Side-chain replacements in a minibinder against a GGDEF domain-containing protein

A phenylalanine at the end of a helix offered a broad aromatic face at the site studied here, among leucines, an aspartate and several arginines. The target was a GGDEF domain-containing protein from Betaproteobacteria, possibly a single domain of it, and the binder was a miniprotein of 83 residues. All structures and effects on binding described here were predicted by computer, and none was measured in a laboratory.

Target sequence: MNQSLEALMASMRRALRDEILPELQSEHARSQLAGVLDVLGKVERMVVWSPDVIREQLDLLEDCLSQAANLIAAAGHVAPEGLADAAPARRETQTALQTALAGAERRFALLTDWLFSPPTGFSAHLSDELHALQRTTLRNTLKAQRRLVSSADFSSMTAPGQSPGAKGDSE

Starting binder sequence: SYEYYFREIIELVVEPPDDEEDPEDRAYIVGYLMDRLLKQLQKMPPAERKQAIQEFEQRLRAAAARNDDVDEELKEEVLRQLR

Structure prediction before any mutation:
């Protein structure tokens, strides 16, 4: 059920390509829609692969995982295997960032699943703290994603006279 | 027993949001937790899964009946996903 920006953009591209494009009778209209699909594909890649958004999400997830591991250990429990694994040190390439984010997301899901079947003696207080930490982390990752979407939507669709805003993204 | 899933999701549906909470955030968090819950339920034998789903639905409906400020759209979306 999670609706990521990537999934929403892929759904839009699919509807345009599969349901609207075949219904267009004009060669000019078909050519224009093909151009729109090409631009949407490029924007989708920029949004999904933005290093700044990936780094922010990664930092949020790793902060959560670190705090969770500390809370679990302080309470005398053994955390799930792999939860406290160190993130890769190298974050210089798009591929390295994506790999680090995928790893952090796997560990976050591991924590979530572990909390739904916790060990014997797991206190209600610890459970409440960890769930609150997860809620905050999910909220903040959503906010990071929304800031990028808001900027892209504004520059591509509705804001005549505004610069695309690439200055802040590229630096 | 997935008691923490049930409790956390139900609380988000039936309790009023904090002053700083955006309504969209609540729906996003519930969506994530429901996705994880449904995946965990798929690992259960079918009879146990059906019983767990019935228990969750009964508790959600009971909690919603006891509270005045229930997010009815979120409640109905959760119930839809359980089908």
């Amino acid at each position: 059920m999670n609706q990521s920006l990537e999934a929403l953009m892929a759904s839009m591209r699919r509807a345009l390509r599969d349901e609207i494009l075949p219904e267009l009778q004009s060669e000019h209209a078909r050519s224009q829609l093909a151009g729109v699909l090409d631009v949407l594909g490029k924007v989708e890649r920029m949004v999904v692969w933005s290093p700044d958004v990936i780094r922010e999400q990664l930092d949020l997830l790793e902060d959560c995982l670190s705090q969770a591991a500390n809370l679990i250990a302080a309470a005398g429990h053994v955390a799930p295997e792999g939860l406290a694994d160190a993130a890769p040190a190298r974050r210089e390439t798009q591929t390295a960032l994506q790999t680090a984010l995928a790893g952090a997301e796997r560990r976050f899901a591991l924590l979530t699943d572990w909390l739904f079947s916790p060990p014997t003696g797991f206190s209600a207080h610890l459970s409440d703290e960890l769930h609150a930490l997860q809620r905050t982390t999910l909220r903040n990752t959503l906010k990071a994603q929304r800031r990028l979407v808001s900027s892209a939507d504004f520059s591509s669709m509705t804001a005549p006279g505004q610069s695309p805003g690439a200055k802040g993204d590229s630096e | 027993s997935y008691e923490y899933y049930f409790r956390e999701i139900i609380e988000l549906v039936v309790e009023p949001p904090d002053d700083e909470e955006d309504p969209e955030d609540r729906a996003y968090i519930v969506g994530y937790l429901m996705d994880r819950l449904l995946k965990q339920l798929q690992k259960m034998p079918p009879a146990e899964r059906k019983q767990a789903i019935q228990e969750f639905e009964q508790r959600l409906r009971a909690a919603a009946a006891r509270n005045d400020d229930v997010d009815e759209e979120l409640k109905e979306e959760v119930l839809r996903q359980l089908r």

In the starting model, the binder's first helix laid Tyr2 and Tyr5 against target Phe116 and paired Glu8 with target Arg135. Its second helix set Tyr28, Ile29 and Tyr32 around target Leu138, flanked by charged contacts at both ends. Each step made replacements in the binder, starting from the best design so far, and was judged against that design.

1. Changing tyrosine 32 to proline and leucine 33 to tyrosine was predicted to impair binding. Tyr32 had rested against target Phe108, Thr112 and Leu138, whereas Leu33 had only grazed Thr112. The variant could not be placed reliably on the target and was dropped. Proline may have disturbed the helix as well as removing a ring, although its effect was not isolated.

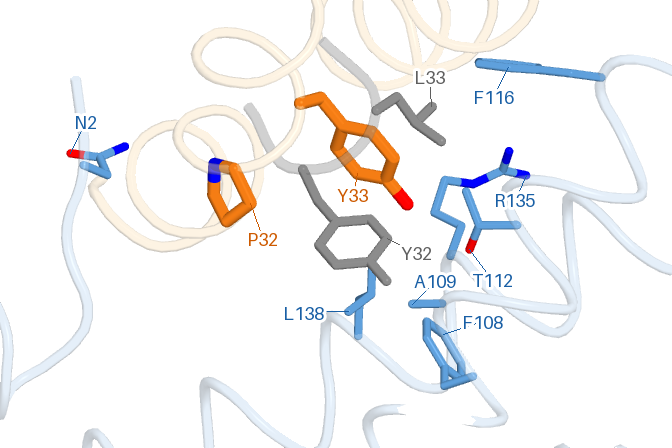
Tyrosine 32 to proline and leucine 33 to tyrosine, with old side chains in gray, new ones in orange and target residues, including Phe108, Thr112 and Leu138, in blue. Throughout, dashed lines are the polar contacts of just the one model drawn; only those that persist from model to model count as bonds in the text.

2. The replacements tyrosine 5 to leucine and tyrosine 28 to leucine were predicted to impair binding and were not kept. Tyr5 had touched target Phe116 and hydrogen-bonded to Asp113, while Tyr28 had covered target Leu138 and Leu142. No dependable complex emerged, suggesting that at least one position needed more than a smaller hydrophobic side chain.

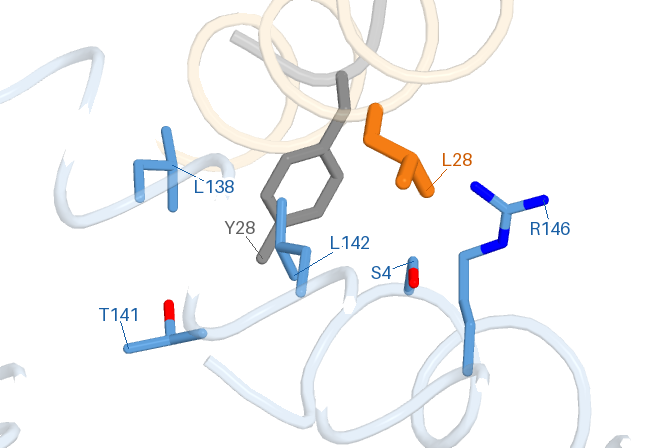
Tyrosine 28 to leucine, beside target Leu138, Thr141 and Leu142.

3. Changing glutamine 40 to lysine and valine 78 to isoleucine left predicted binding about the same, so the starting design remained. Lys40 exchanged a hydrogen bond to target Asp113 for a salt bridge, while position 78 made no lasting contact. The binder shifted, separating its Tyr2 from target Phe116 and its Glu8 from target His131, which may have offset the new charge pair.

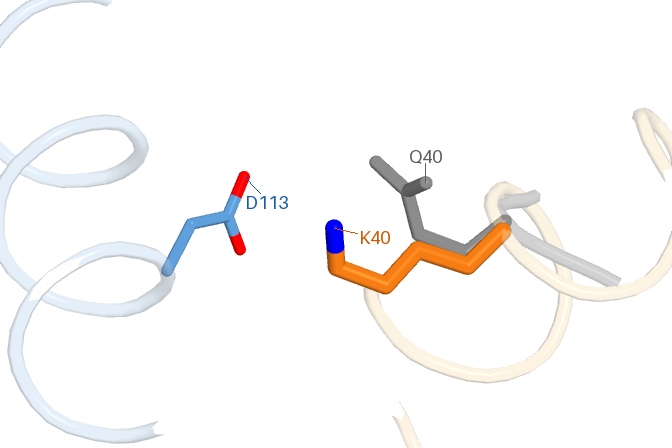
Glutamine 40 to lysine near target Asp113, with the old binder superimposed on the new pose.

4. Together, tyrosine 28 to phenylalanine and tyrosine 32 to leucine were predicted to impair binding, and both were discarded. The tyrosines had shared target Leu138, and without them the binder's position was uncertain. Either the missing hydroxyl at position 28 or the missing ring at position 32 could have been responsible.

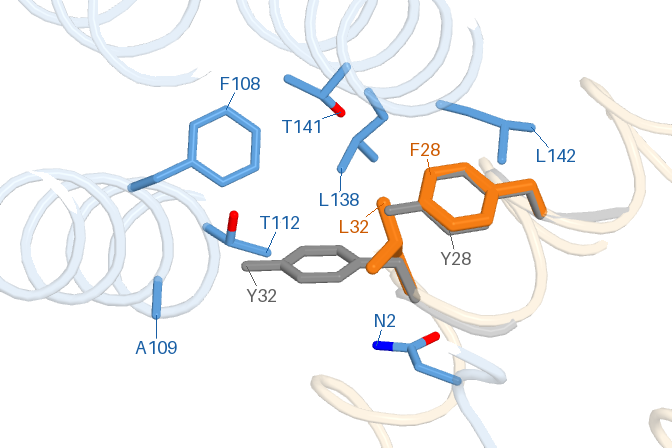
Tyrosine 28 to phenylalanine and tyrosine 32 to leucine, overlaid on the earlier pose near target Phe108, Leu138 and Leu142.

5. Converting tyrosine 28 to glutamate and isoleucine 29 to valine was predicted to impair binding. Tyr28 had lain over target Leu138 and Leu142, and Ile29 against target Arg135 and Leu138. The variant found no convincing placement and was set aside. A charge beside the leucines, combined with a shorter neighbour, probably matched this nonpolar surface poorly.

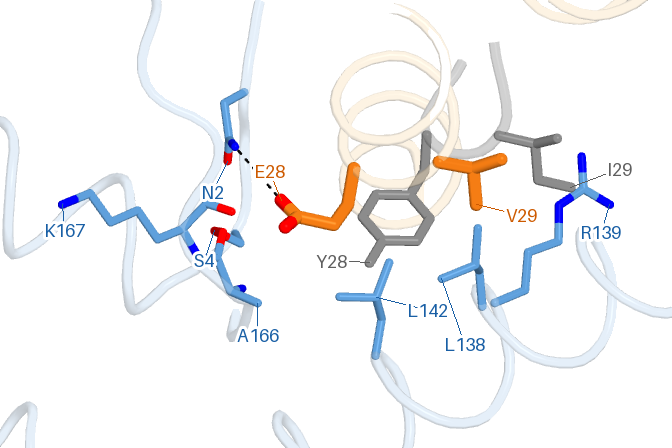
Tyrosine 28 to glutamate and isoleucine 29 to valine, near target Leu138, Arg139 and Leu142.

6. Aspartate 25 to glutamate, paired with tyrosine 28 to asparagine, was predicted to impair binding and was not retained. Asp25 had formed salt bridges with target Arg139 and Arg146, but the new complex was too uncertain for contacts to be assigned. Since glutamate preserved the charge, the likelier cause was the small, polar asparagine facing the target's leucines.

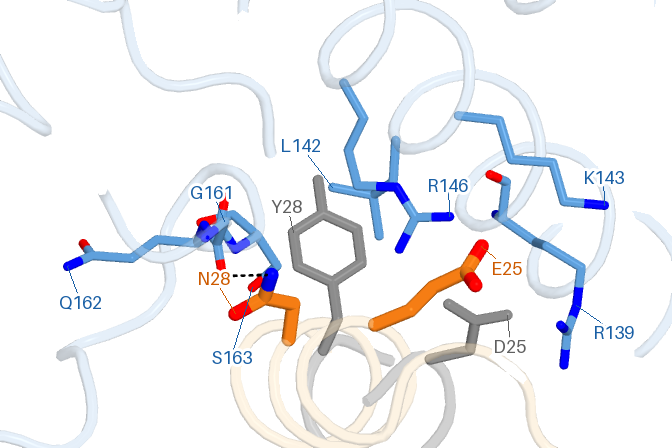
Aspartate 25 to glutamate and tyrosine 28 to asparagine, near target Arg139, Leu142 and Arg146.

7. Changing tyrosine 5 to phenylalanine and leucine 33 to tyrosine was predicted to improve binding greatly, and this became the best design so far. Phe5 gave up the hydrogen bond to target Asp113 but met Thr112 and His131 as well as Phe116. Tyr33 settled against target Thr112, which leucine had scarcely reached. As the binder shifted, its Tyr32 gained a hydrogen bond to target Thr112 and its Gln40 lost one to Asp113. Fuller packing around the threonine plausibly helped, though neither replacement was tested alone.

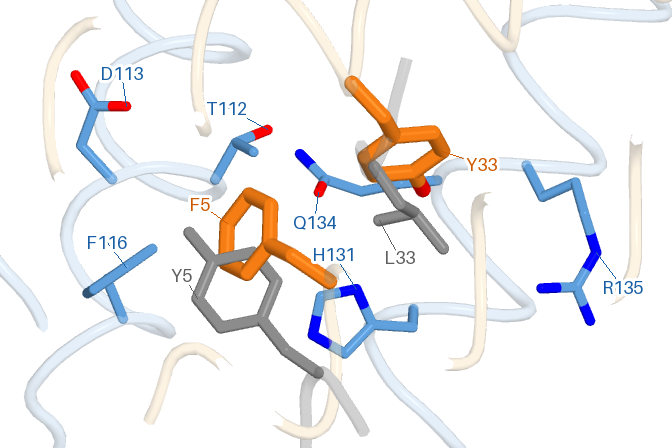
Tyrosine 5 to phenylalanine and leucine 33 to tyrosine, near target Thr112, Phe116 and His131.

8. With leucine 12 to asparagine and glutamate 15 to valine, predicted binding was essentially unchanged, and neither was adopted. Leu12 had merely brushed target Arg135, and Asn12 held no persistent contact, nor did either residue at loop position 15. Both positions appeared peripheral to the interface.

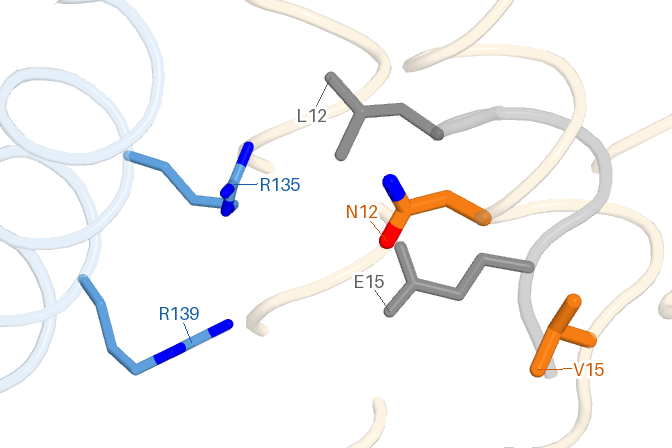
Leucine 12 to asparagine and glutamate 15 to valine, with target Arg135 and Arg139.

9. The combination of tyrosine 28 to arginine and arginine 36 to glutamine was predicted to impair binding severely and was rejected. Arg28 still touched target Leu142 and added a hydrogen bond to Gln145. Gln36 stayed against target Thr112 but lost the salt bridge to Asp113, and binder Tyr33 parted from Thr112. New contacts, including a restored hydrogen bond from binder Gln40 to Asp113, apparently could not repay these losses.

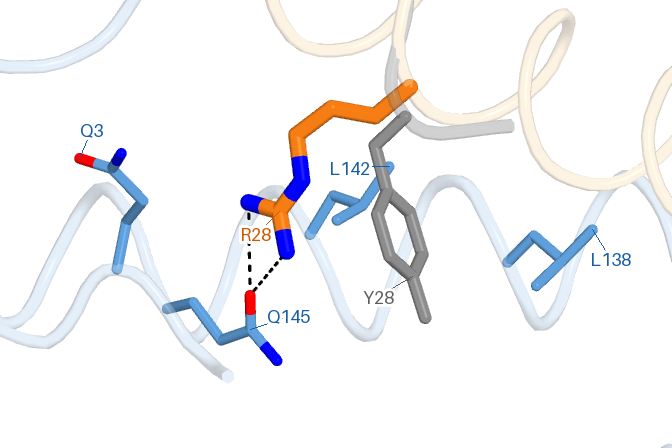
Tyrosine 28 to arginine, beside target Leu138, Leu142 and Gln145.

10. Changing serine 1 to threonine and aspartate 25 to glutamate was predicted to improve binding, and both were carried forward. Position 1 traded a backbone hydrogen bond with target Phe116 for packing against Ser117. Glu25 stayed on target Leu142, reached Arg139 and moved its salt bridge from Arg146 to Lys143. The longer acid may have suited this basic patch, but contacts also changed along the binder's first helix, leaving the source of the gain unresolved.

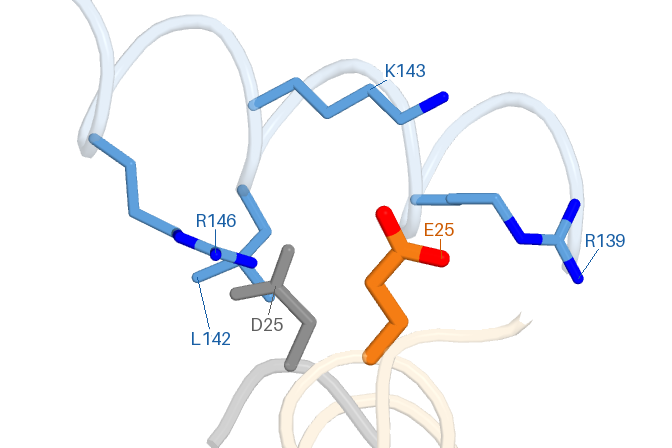
Aspartate 25 to glutamate, among target Arg139, Leu142, Lys143 and Arg146.

11. Phenylalanine 5 to tyrosine, made with glutamate 25 to phenylalanine, was predicted to impair binding, so the pair was dropped. Tyr5 kept target Phe116, touched Thr112 and hydrogen-bonded to Asp113. Phe25 held only target Arg139, losing Leu142 and the salt bridge to Lys143. Removing an acid from basic surroundings seemed the more probable cause.

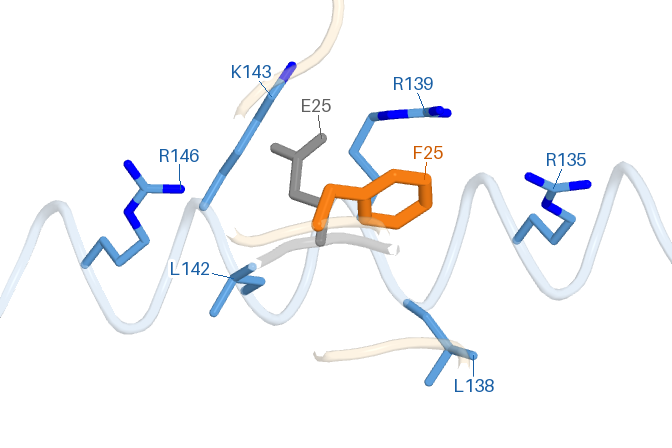
Glutamate 25 to phenylalanine, near target Arg139, Leu142 and Lys143.

12. Changing phenylalanine 5 to asparagine and tyrosine 32 to glycine was predicted to impair binding greatly. Phe5 had leaned on target Phe116, while Tyr32 had contacted target Phe108, Thr112 and Leu138 and hydrogen-bonded to the Ala109 backbone. The variant lacked a credible bound arrangement and was discarded. Each contacting helix had lost a ring, and glycine may also have loosened the second.

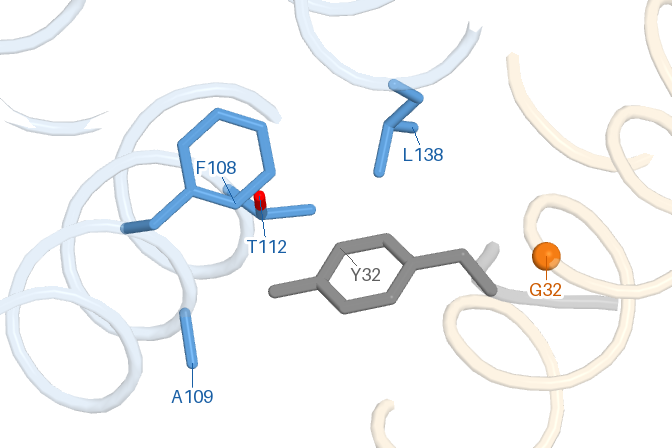
Tyrosine 32 to glycine, overlaid on the earlier pose beside target Phe108, Ala109, Thr112 and Leu138.

13. The replacements phenylalanine 5 to aspartate and tyrosine 28 to aspartate were predicted to impair binding severely and went no further. The rings had covered target Phe116, Leu138 and Leu142, and the variant could not be positioned with confidence. Burying short, charged side chains against these residues would probably have cost hydration with little packing in return.

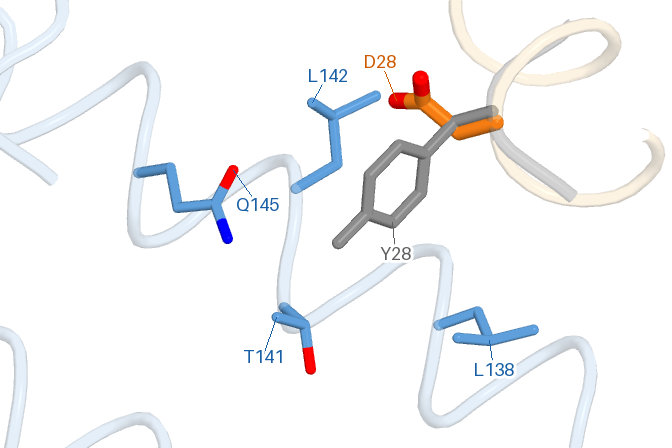
Tyrosine 28 to aspartate, overlaid on the earlier pose beside target Leu138 and Leu142.

14. On its own, isoleucine 29 to phenylalanine was predicted to impair binding, so isoleucine stayed. Phe29 retained target Leu138 and Arg139 but lost Arg135. Hydrogen bonds rearranged nearby, while binder Tyr33 left target Phe116 and binder Tyr4 left Pro118. The ring was perhaps too bulky to fit without unsettling other contacts.

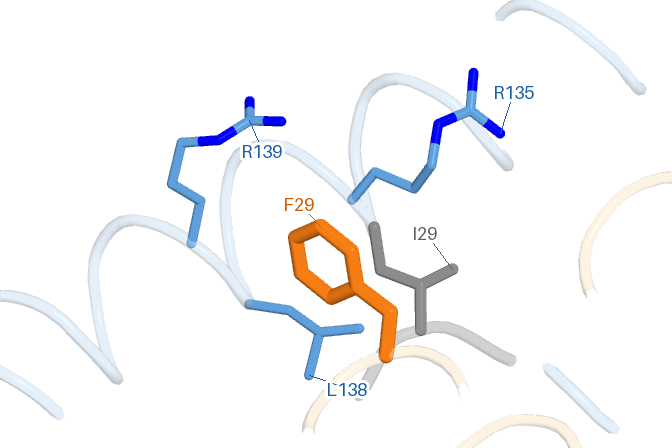
Isoleucine 29 to phenylalanine, beside target Arg135, Leu138 and Arg139.

15. Converting isoleucine 29 to tryptophan and tyrosine 33 to phenylalanine was predicted to impair binding greatly, and neither was kept. Ile29 had fitted among target Arg135, Leu138 and Arg139, and Tyr33 against target Thr112 and Phe116. No trustworthy complex resulted. Crowding at position 29 would agree with the preceding step, although the lost hydroxyl at position 33 may have contributed.

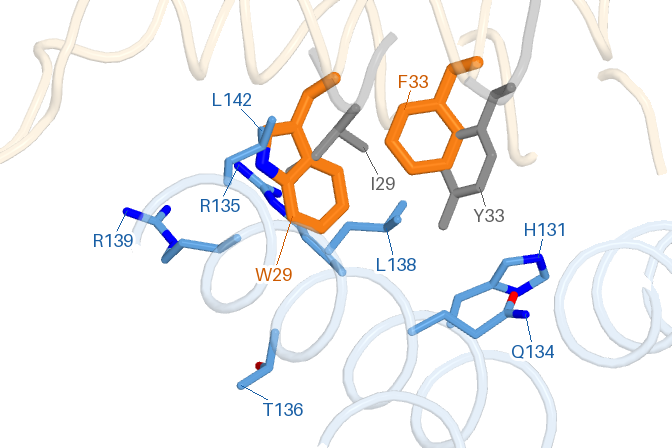
Isoleucine 29 to tryptophan and tyrosine 33 to phenylalanine, near target Gln134, Arg135 and Leu138.

16. The single replacement tyrosine 4 to leucine was predicted to improve binding and gave the best design so far. Leu4 touched target Phe116 and Pro118 just as tyrosine had, so its own contacts did not explain the gain. However, the backbone of binder Thr1 gained hydrogen bonds to target Phe116 and Ser117, suggesting that the smaller side chain let the amino terminus settle closer.

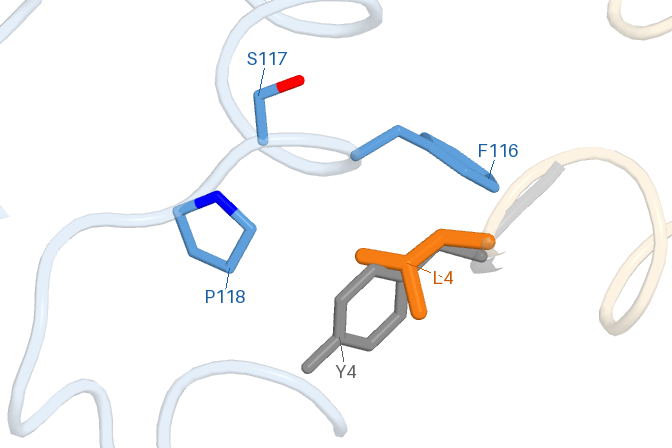
Tyrosine 4 to leucine near target Phe116, Ser117 and Pro118, with the old binder superimposed on the new pose.

17. Changing threonine 1 to glycine and phenylalanine 5 to tyrosine was predicted to improve binding, and both were retained. Gly1 preserved the backbone hydrogen bonds to target Phe116 and Ser117. Tyr5 remained against target Thr112 and Phe116 and added a hydrogen bond to Asp113, while binder Tyr33 gained packing with target Gln134. The added hydroxyl may have helped, its benefit masked in steps 7 and 11 by the accompanying replacements, but glycine's flexibility could also have mattered.

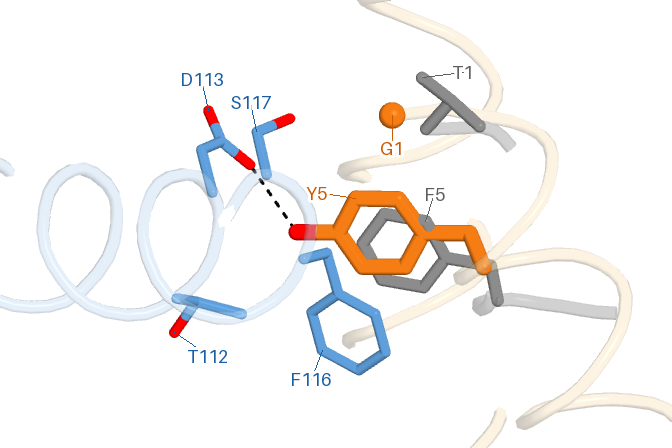
Threonine 1 to glycine and phenylalanine 5 to tyrosine, near target Asp113, Phe116 and Ser117.

18. Glycine 1 to alanine, combined with tyrosine 33 to arginine, was predicted to impair binding and was not adopted. Ala1 kept the hydrogen bond to target Ser117 but lost that to Phe116. Arg33 still touched target Phe116 and bonded to Gln134, yet lost Thr112 and lay against Arg135 without a hydrogen bond. The binder shifted, and its Glu8 lost the salt bridge to Arg135, although its Glu21 gained one to target Arg139. A positive charge beside target Arg135 may have been unfavorable.

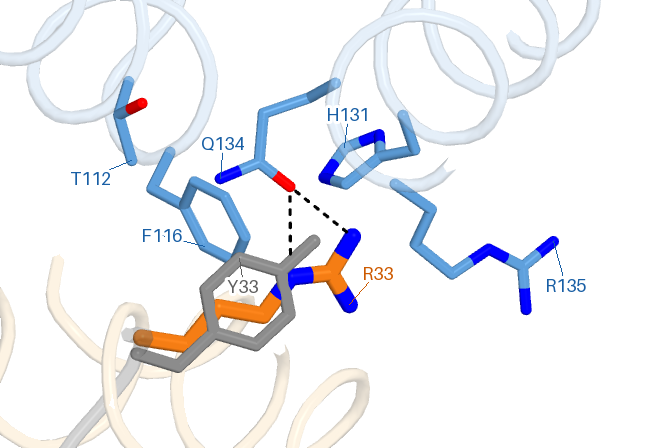
Tyrosine 33 to arginine, near target Thr112, Phe116, Gln134 and Arg135.

The best design overall came from step 17 and was predicted to bind far better than the starting design, with a confidently modelled interface. It carried serine 1 to glycine, tyrosine 4 to leucine, aspartate 25 to glutamate and leucine 33 to tyrosine, while position 5 had returned to tyrosine.

Final binder sequence: GYELYFREIIELVVEPPDDEEDPEERAYIVGYYMDRLLKQLQKMPPAERKQAIQEFEQRLRAAAARNDDVDEELKEEVLRQLR

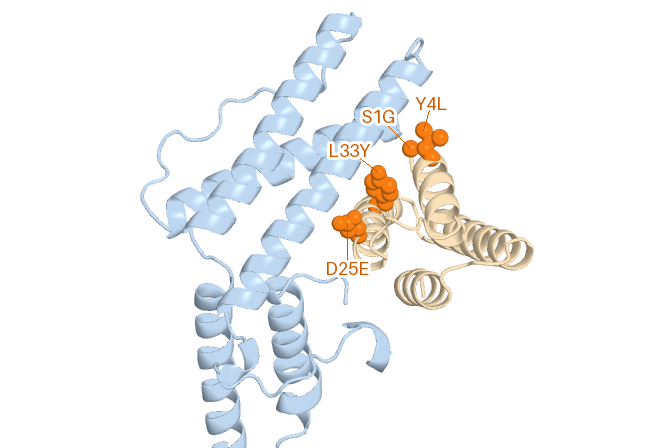
The final complex, with the target in pale blue, the binder in pale orange and side chains that differ from the start as orange spheres.

Taken together, the predictions favored a binder with a core of tyrosines, which can combine nonpolar packing with hydrogen bonding. Binder Tyr5 met target Phe116 and Asp113, Tyr28 covered target Leu138 and Leu142 while bonding to Gln145, Tyr32 sat against target Phe108, Thr112 and Leu138, and Tyr33 spanned target Thr112, Phe116, Gln134 and Arg135. The evidence for these rings came from paired replacements, whereas single ones favored isoleucine over phenylalanine at binder position 29 and leucine over tyrosine at position 4.

Around this core, the predictions favored complementary charges: binder Glu8, Asp22, Glu24 and Glu25 faced the target's arginines, and binder Arg36 faced target Asp113. They also favored an amino terminus, here glycine, whose backbone could bond to target Phe116 and Ser117. The changes to avoid were those found in designs predicted to bind less well: loss of the ring at binder position 5, 28 or 32, bulky aromatics at 29, arginine at 33, and removal of the charge at 25 or 36.